Mutations in a minibinder for a molluscan NTF2-related export protein

The target is an NTF2-related export protein from Mollusca, possibly a single domain of it: MPPTEDLAAKIDQASEAGEQFAKLYYETFDKKRHMLNKLYLDSATMVWNGNGVSGLESIQKYLEGLPVTEHRMESLDCQPISDKVSGGQFSIIVKTYGTVKYQNRKAKTFHQNFMLTSQNNVWKVVSDSFRFQD

The starting minibinder is: SRRRIRRLYRRFLRDSKNSDSKVIIKLFMIAVKQTKDKKKIRELYEQLSKELPTEEEKKMMKELLDAILEDQ

Predicted structure:
């Protein structure tokens, strides 16, 4: 097993990066949704409440079609992905839980899972899945 | 110093007239925190500054870059 210090450092790095990315993601989603294309890989995939969408253009079009949102992220878990699984790229899993309010409607509970990778040190979504938990 | 970095970052957020540029600068800050390699930090600047629409914003980001590099 590698030394505990190396694993702890990667976990800390993943947690910091994941938290800051998730904050940026929802702020962008709610307030500057047209900029979401900067946060996804061109080849990204998404499953939105059971609906599969593939590719950046399709993801952007799908998300822009959703009503105006206000997300409140209530909890978050981050963890690094083993180099053996990710093929040597620094990748992390981010799981978020919270509520989303659509316009003037009641808030709905959601969870979302992201797989993020660092492309030239810039974090981007490889894949995500979003689901209502109501 | 970290204080100067924080001040310049907040100035960018306050003074930038293009709100889309705030997404770019936040991506930059997230990325630079993940490395101490000055060459990679400069490459991040070159990559992301191209997304900024004005020379004023590029200049502000350059000042921020310089502060980050000095803090290494």
């Amino acid at each position: 097993m590698p030394p505990t210090e190396d694993l702890a450092a990667k976990i800390d790095q993943a947690s910091e990066a994941g938290e800051q990315f998730a904050k940026l993601y929802y702020e962008t989603f709610d307030k500057k949704r047209h900029m979401l294309n900067k946060l996804y890989l061109d080849s990204a995939t998404m499953v939105w409440n059971g609906n599969g969408v593939s590719g950046l253009e399709s993801i952007q079009k799908y998300l822009e079609g959703l009503p105006v949102t206000e997300h409140r992220m209530e909890s978050l878990d981050c963890q690094p992905i083993s180099d053996k699984v990710s093929g040597g790229q620094f990748s992390i899993i981010v799981k978020t839980y919270g509520t989303v309010k659509y316009q003037n409607r009641k808030a709905k509970t959601f969870h979302q899972n992201f797989m993020l990778t660092s492309q030239n040190n810039v974090w981007k979504v490889v894949s995500d899945s979003f689901r209502f938990q109501d | 110093s970290r204080r100067r970095i924080r001040r310049l970052y907040r100035r960018f957020l306050r003074d930038s007239k293009n709100s889309d540029s705030k997404v770019i600068i936040k991506l930059f800050m997230i990325a630079v925190k993940q490395t101490k390699d000055k060459k990679k930090i400069r490459e991040l600047y070159e990559q992301l500054s191209k997304e900024l629409p004005t020379e004023e914003e590029k200049k502000m980001m350059k000042e921020l870059l310089d502060a980050i590099l000095e803090d290494q």

All structures and outcomes here are computed predictions, and none has been checked by experiment.

Do the binder mutations Lys33→Arg and Glu51→Thr improve affinity for the target? No, predicted affinity drops sharply. Lys33 only grazes the target's Glu16, while Glu51 forms a salt bridge with its Lys38. Uncharged threonine cannot keep that bridge, a possible cause, but the variant has no reliable modelled placement. The starting sequence remains the working design.

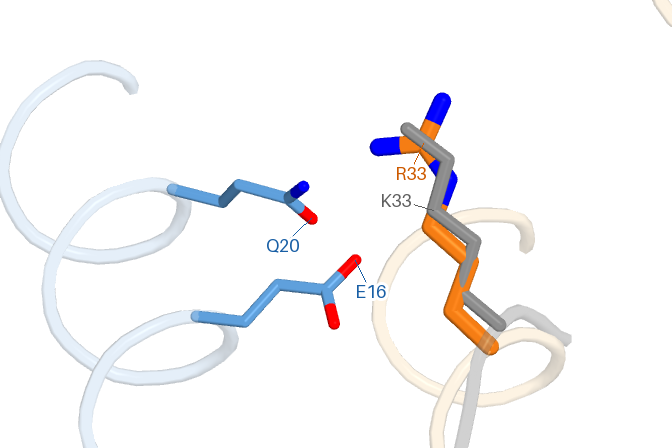
Lys33→Arg near target Glu16 and Gln20, with the old side chain gray, the new one orange and target residues blue. Here and below, any dashes link polar atoms that lie close in one sampled model; the discussion ignores those that don't recur across predictions.

Would you expect Gln34→Met with Gln47→Glu to loosen the binder's hold? Yes, the predicted hold loosens. Gln34 hydrogen-bonds to the target's Gln13, and Gln47 brushes its Asn120 and Val122. Methionine lacks glutamine's polar amide, which may matter, though the new contacts are uncertain.

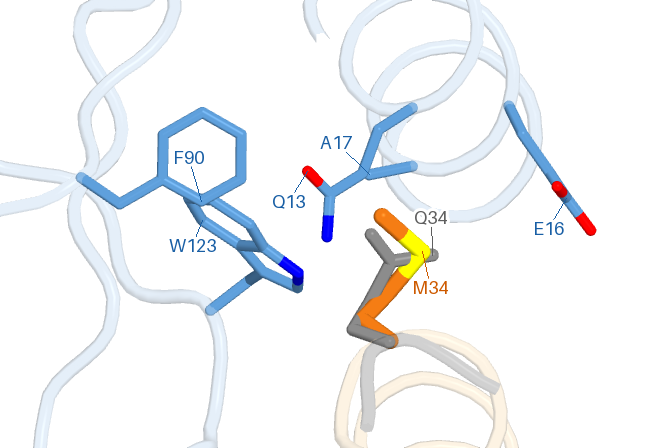
Gln34→Met beside target Gln13, Ala17 and Trp123.

Is the Ala31→Gly variant worth pursuing for binding? Yes, it is predicted to bind far better, and it becomes the working design. Ala31, in the binder's second helix, makes only glancing contact with target Asn121 and Val122. Glycine forms a backbone hydrogen bond to Asn121, perhaps because losing the methyl group allows a closer approach. Binder Lys33 also gains a salt bridge with target Glu16, and binder Gln34 shifts a hydrogen bond to the backbone of target Gln13.

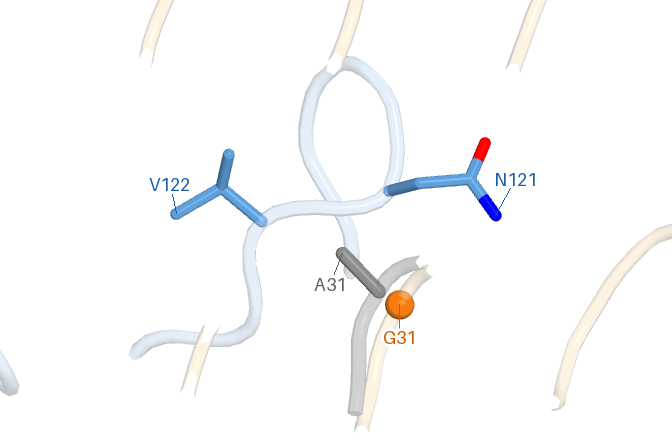
Ala31→Gly beside target Asn121 and Val122.

Do Ile30→Val, Gln34→Tyr and Gln47→Phe make the binder stickier? No, it is modelled as less sticky. Position 30 trades the target's Leu24 and Trp123 for Ala17 and Phe21, and position 47 moves from target Val122 to Asn120. Tyrosine keeps the packing at 34 but loses the hydrogen bonds to target Gln13, and the binder's Lys33 salt bridge disappears. These losses may outweigh new contacts with target Lys32 and Asn121.

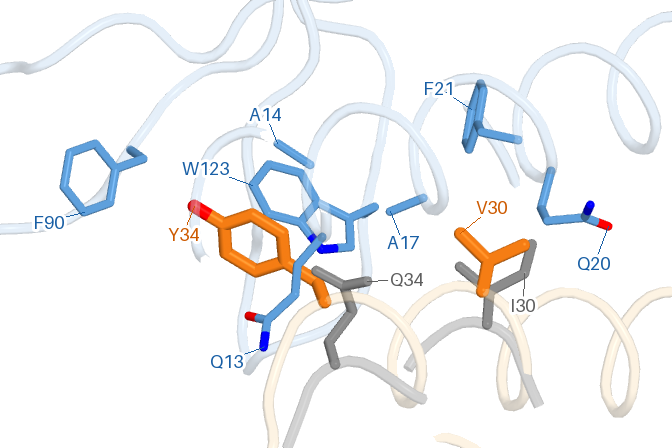
Gln34→Tyr and Ile30→Val among target Gln13, Ala17, Phe21 and Trp123.

Is the variant with Phe12→Leu, Leu48→Tyr and Asp71→Ala predicted to improve on the working design? Yes, it is an improvement, and all three mutations are carried forward. Tyr48 rests against target Val122 as leucine does, while positions 12 and 71 have no lasting target contact before or after. Binder Ile24 gains packing against target Lys38, and binder Gln47 eases off Val122. No single mutation can take the credit.

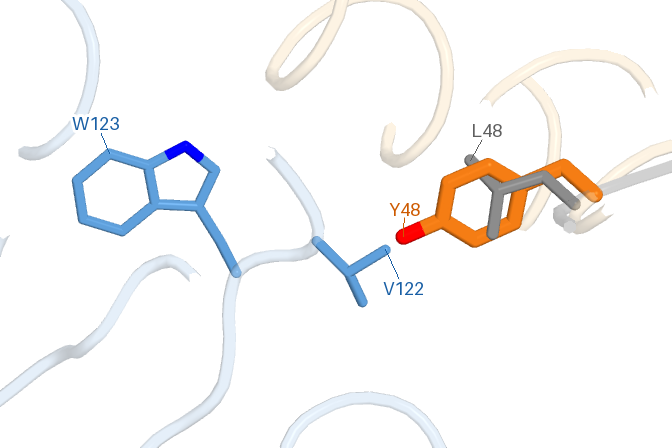
Leu48→Tyr beside target Val122 and Trp123.

Is the variant with Leu27→Phe and Gln34→Pro worse at binding than the working design? Yes, it is predicted to be far worse. Leu27 nestles against the target's hydrophobic Phe21, Leu24 and Leu39, and Gln34 lies against its Gln13, Ala17 and Trp123. Phenylalanine may crowd the first patch and proline may distort the helix, but no dependable complex emerges to show either.

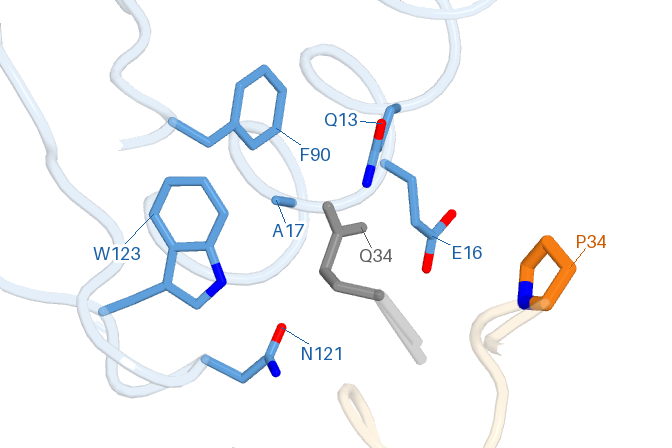
Gln34→Pro, laid onto the earlier design's pose, near target Gln13, Ala17 and Trp123.

Do Val23→Thr, Lys26→Tyr and Gly31→Ala improve affinity? No, computed affinity falls steeply, and the binder's placement becomes uncertain. Threonine adds polarity where valine meets target Met35. Tyrosine gives up the charge that pairs Lys26 with target Glu27, and alanine undoes the helpful glycine mutation. Each could contribute.

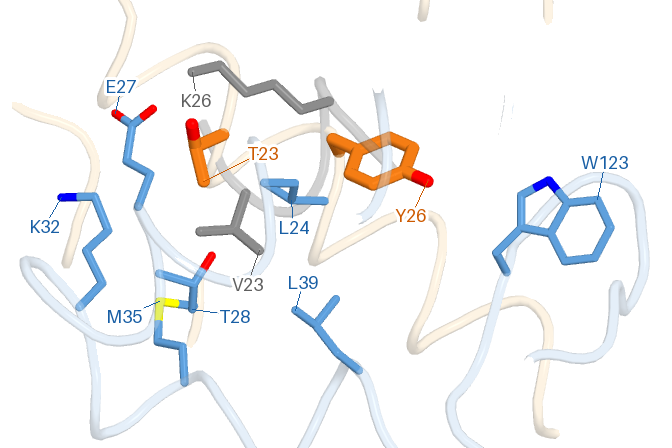
Val23→Thr and Lys26→Tyr near target Leu24, Glu27 and Met35.

Would you expect Leu27→Phe, Gln34→Ser and Glu51→Ala to loosen the hold? Yes, the modelled hold loosens greatly. With no trustworthy arrangement to inspect, the old contacts offer the only clues. Phenylalanine may fit leucine's hydrophobic patch poorly, serine may fall short of target Gln13, and alanine cannot form a salt bridge with target Lys38.

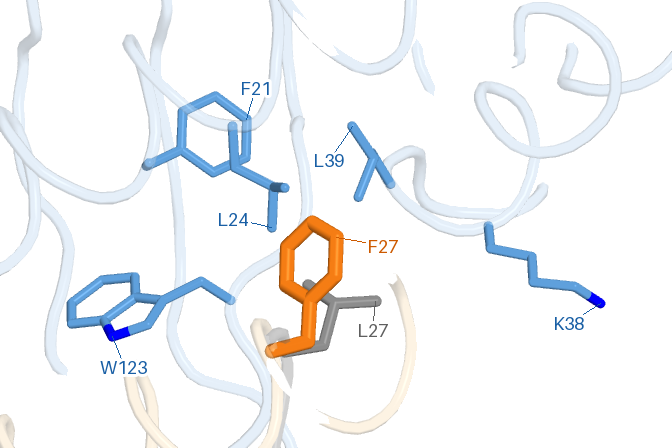
Leu27→Phe among target Phe21, Leu24 and Leu39.

Is the variant with Asp20→Gln, Val23→Ile and Leu44→Lys worth pursuing? No, it is expected to bind much worse. In the working design, Asp20 hydrogen-bonds to target His34, Val23 touches target Met35, and Leu44 leans on target Asn121. The mutations alter charge or bulk at each site, but the new contacts are too uncertain to identify a cause.

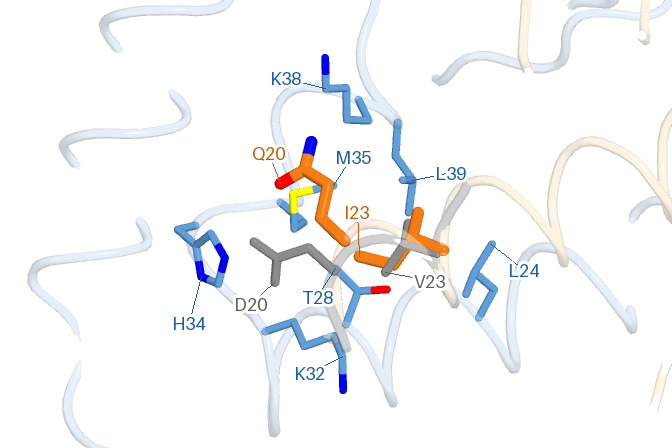
Val23→Ile and Asp20→Gln, laid onto the earlier design's pose, near target His34 and Met35.

Do Gly31→Gln, Gln34→Asn and Gln47→Ile make the binder stickier? No, it is predicted to be far less sticky. Gln31 does gain a hydrogen bond to target Trp123, and both it and Ile47 meet target Val122. However, binder positions 30 and 34 lose their packing against Trp123. The long side chain at 31 may displace more useful contacts, though the shorter one at 34 could also be responsible.

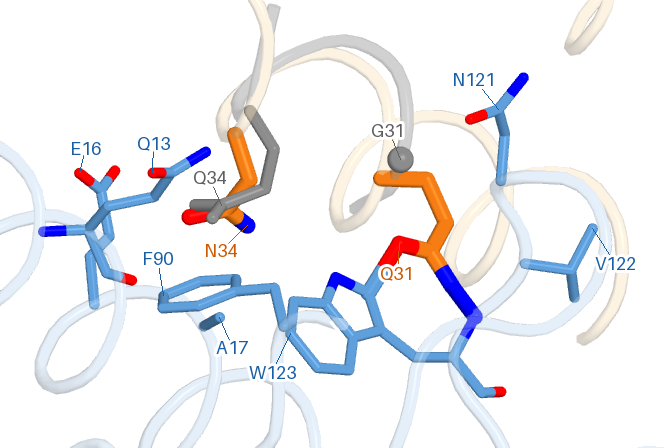
Gln34→Asn and Gly31→Gln near target Gln13, Val122 and Trp123.

Is Val23→His with Glu51→Asp predicted to improve on the working design? No, it is a large step backward, with no convincing bound arrangement. Histidine is bulkier and more polar than the valine beside target Met35. Aspartate keeps the negative charge but may be too short to reach target Lys38.

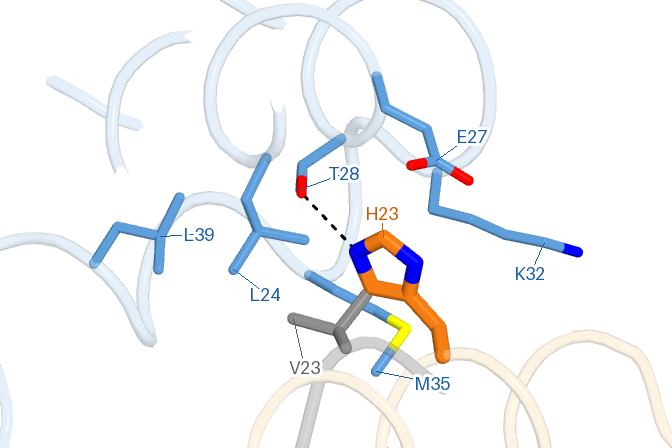
Val23→His near target Leu24, Thr28 and Met35.

Is the variant with Tyr48→Glu and Glu51→Arg worse at binding? Yes, its computed binding is far worse. Glu48 scarcely reaches target Val122, against which tyrosine sits. Arg51 loses the salt bridge with target Lys38 and brings positive charge near target Lys124, probably causing repulsion. Binder Ile24 also loses its contacts with target Met35 and Lys38.

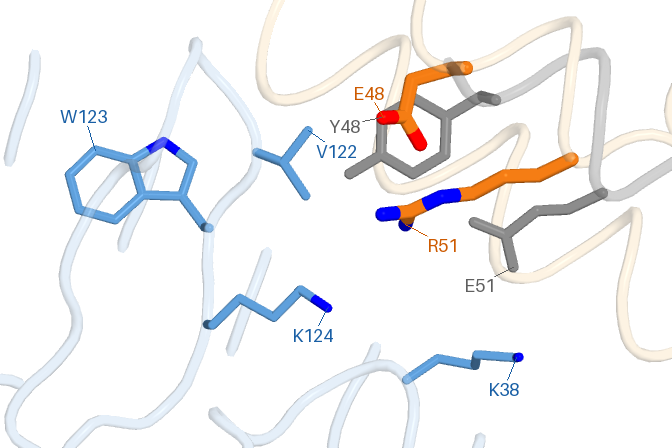
Tyr48→Glu and Glu51→Arg near target Lys38, Val122 and Lys124.

Do Asp20→Tyr and Ile24→Trp improve affinity? No, predicted affinity drops a long way. Asp20 engages the target's His34 and Met35, and Ile24 its Met35 and Lys38. Two large aromatic side chains may not fit against this target helix, although the variant cannot be placed firmly enough to tell.

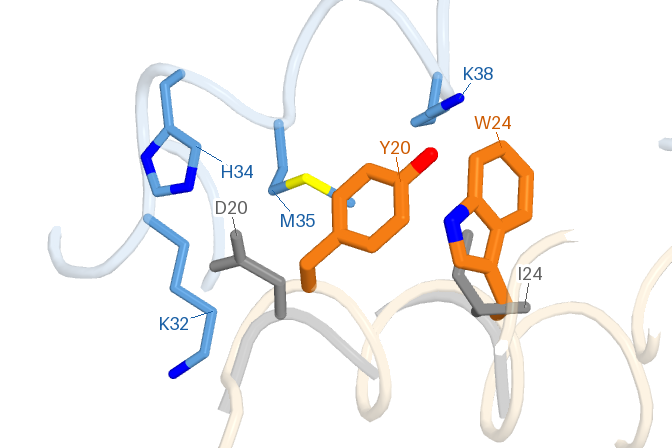
Asp20→Tyr and Ile24→Trp, laid onto the earlier design's pose, near target His34, Met35 and Lys38.

Would you expect Ser19→Tyr and Thr35→Glu, both in binder loops, to loosen the hold? Yes, the predicted hold is much looser. Tyrosine lies against target Lys32, which serine only skims, and glutamate replaces threonine's packing against target Asn121 with a hydrogen bond. These contacts do not explain the loss.

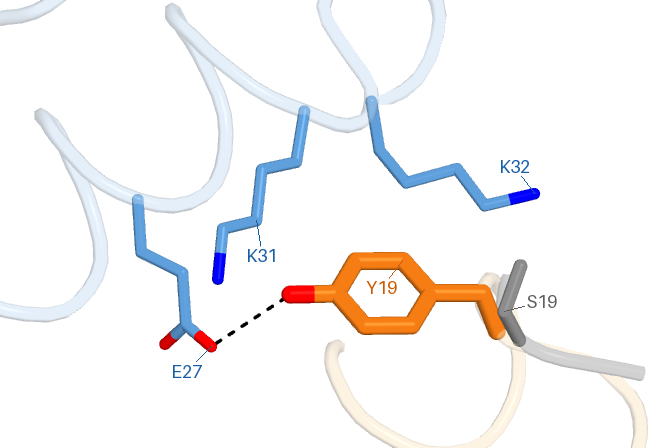
Ser19→Tyr near target Glu27, Lys31 and Lys32.

Is the variant with Ile30→Leu and Gln34→Ala worth pursuing? No, it is modelled to bind far worse. Leucine keeps contact with target Phe21 and Trp123 but loses Gln20. Alanine gives up the hydrogen bond to the backbone of target Gln13 and makes only faint contacts. Thinner contact at this end of the binder's second helix is the likely cause.

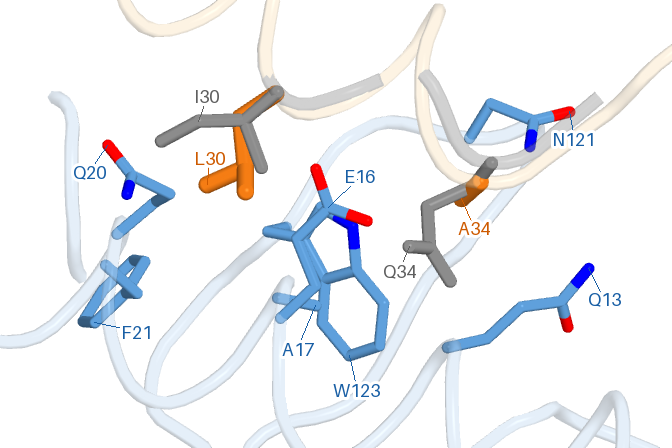
Ile30→Leu and Gln34→Ala among target Gln13, Gln20, Phe21 and Trp123.

Do Lys22→Gln and Pro53→Lys make the binder stickier? Yes, it is predicted to be stickier, and both mutations join the working design. Neither original residue contacts the target consistently, nor does Lys53, while Gln22 just brushes target Glu27 and Lys32. Binder Lys17 gains a backbone hydrogen bond to that Lys32, and binder Ile30 reaches target Ala17. Removing a positive charge near Lys32 may help, but the two mutations' effects cannot be separated.

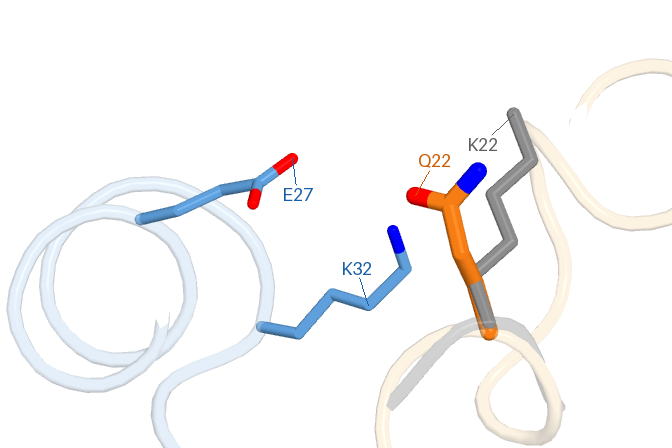
Lys22→Gln near target Glu27 and Lys32.

Is Val23→Tyr predicted to improve on the working design? No, it is a large step backward. Tyrosine keeps valine's contact with target Met35, adds Leu24, Thr28 and Lys38, and hydrogen-bonds to Thr28. Yet binder Lys17 loses its hydrogen bond, and binder Ile24 and Leu27 part from target Lys38 and Phe21, respectively. The ring seems to gain contacts at its neighbors' expense.

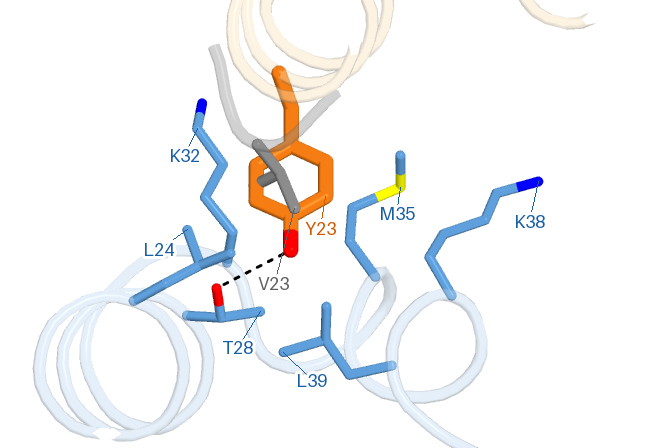
Val23→Tyr among target Leu24, Thr28, Met35 and Lys38.

The best design overall carries Phe12→Leu, Lys22→Gln, Ala31→Gly, Leu48→Tyr, Pro53→Lys and Asp71→Ala. Its interface is modelled with confidence, and it is predicted to bind far better than the starting design.

Its sequence is: SRRRIRRLYRRLLRDSKNSDSQVIIKLFMIGVKQTKDKKKIRELYEQYSKELKTEEEKKMMKELLDAILEAQ

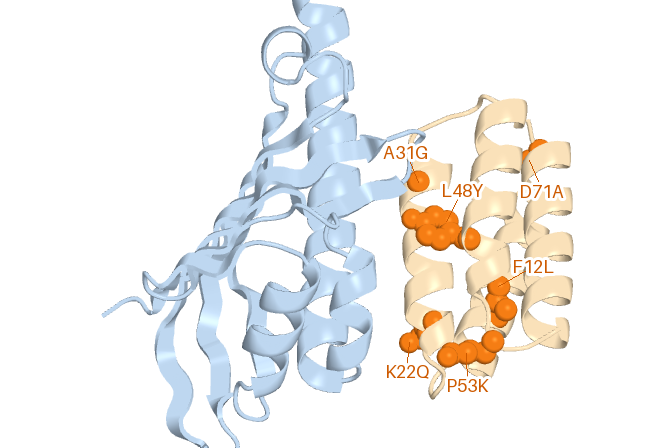
The final complex, with the target pale blue, the binder pale orange and side chains that differ from the start as orange spheres.

The predictions favor a binder whose second helix carries most of the interface through aliphatic side chains. Val23 and Ile24 meet target Met35, Leu27 meets target Phe21, Leu24 and Leu39, and Ile30 meets target Phe21 and Trp123. Glycine suits position 31 beside target Asn121, and glutamine at 34 combines packing with a hydrogen bond to target Gln13. On the third helix, Leu44 and Tyr48 cover target Asn121 and Val122.

Around this core, the predictions favor polar partners: binder Asp20 for target His34, binder Lys26 and Lys33 for target Glu27 and Glu16, and binder Glu51 for target Lys38. They argue most directly against tyrosine at 23 and even a methyl group at 31. Replacing Leu27, Ile30, Gln34 or Glu51 also looks unfavorable, though that evidence comes only from combined mutations.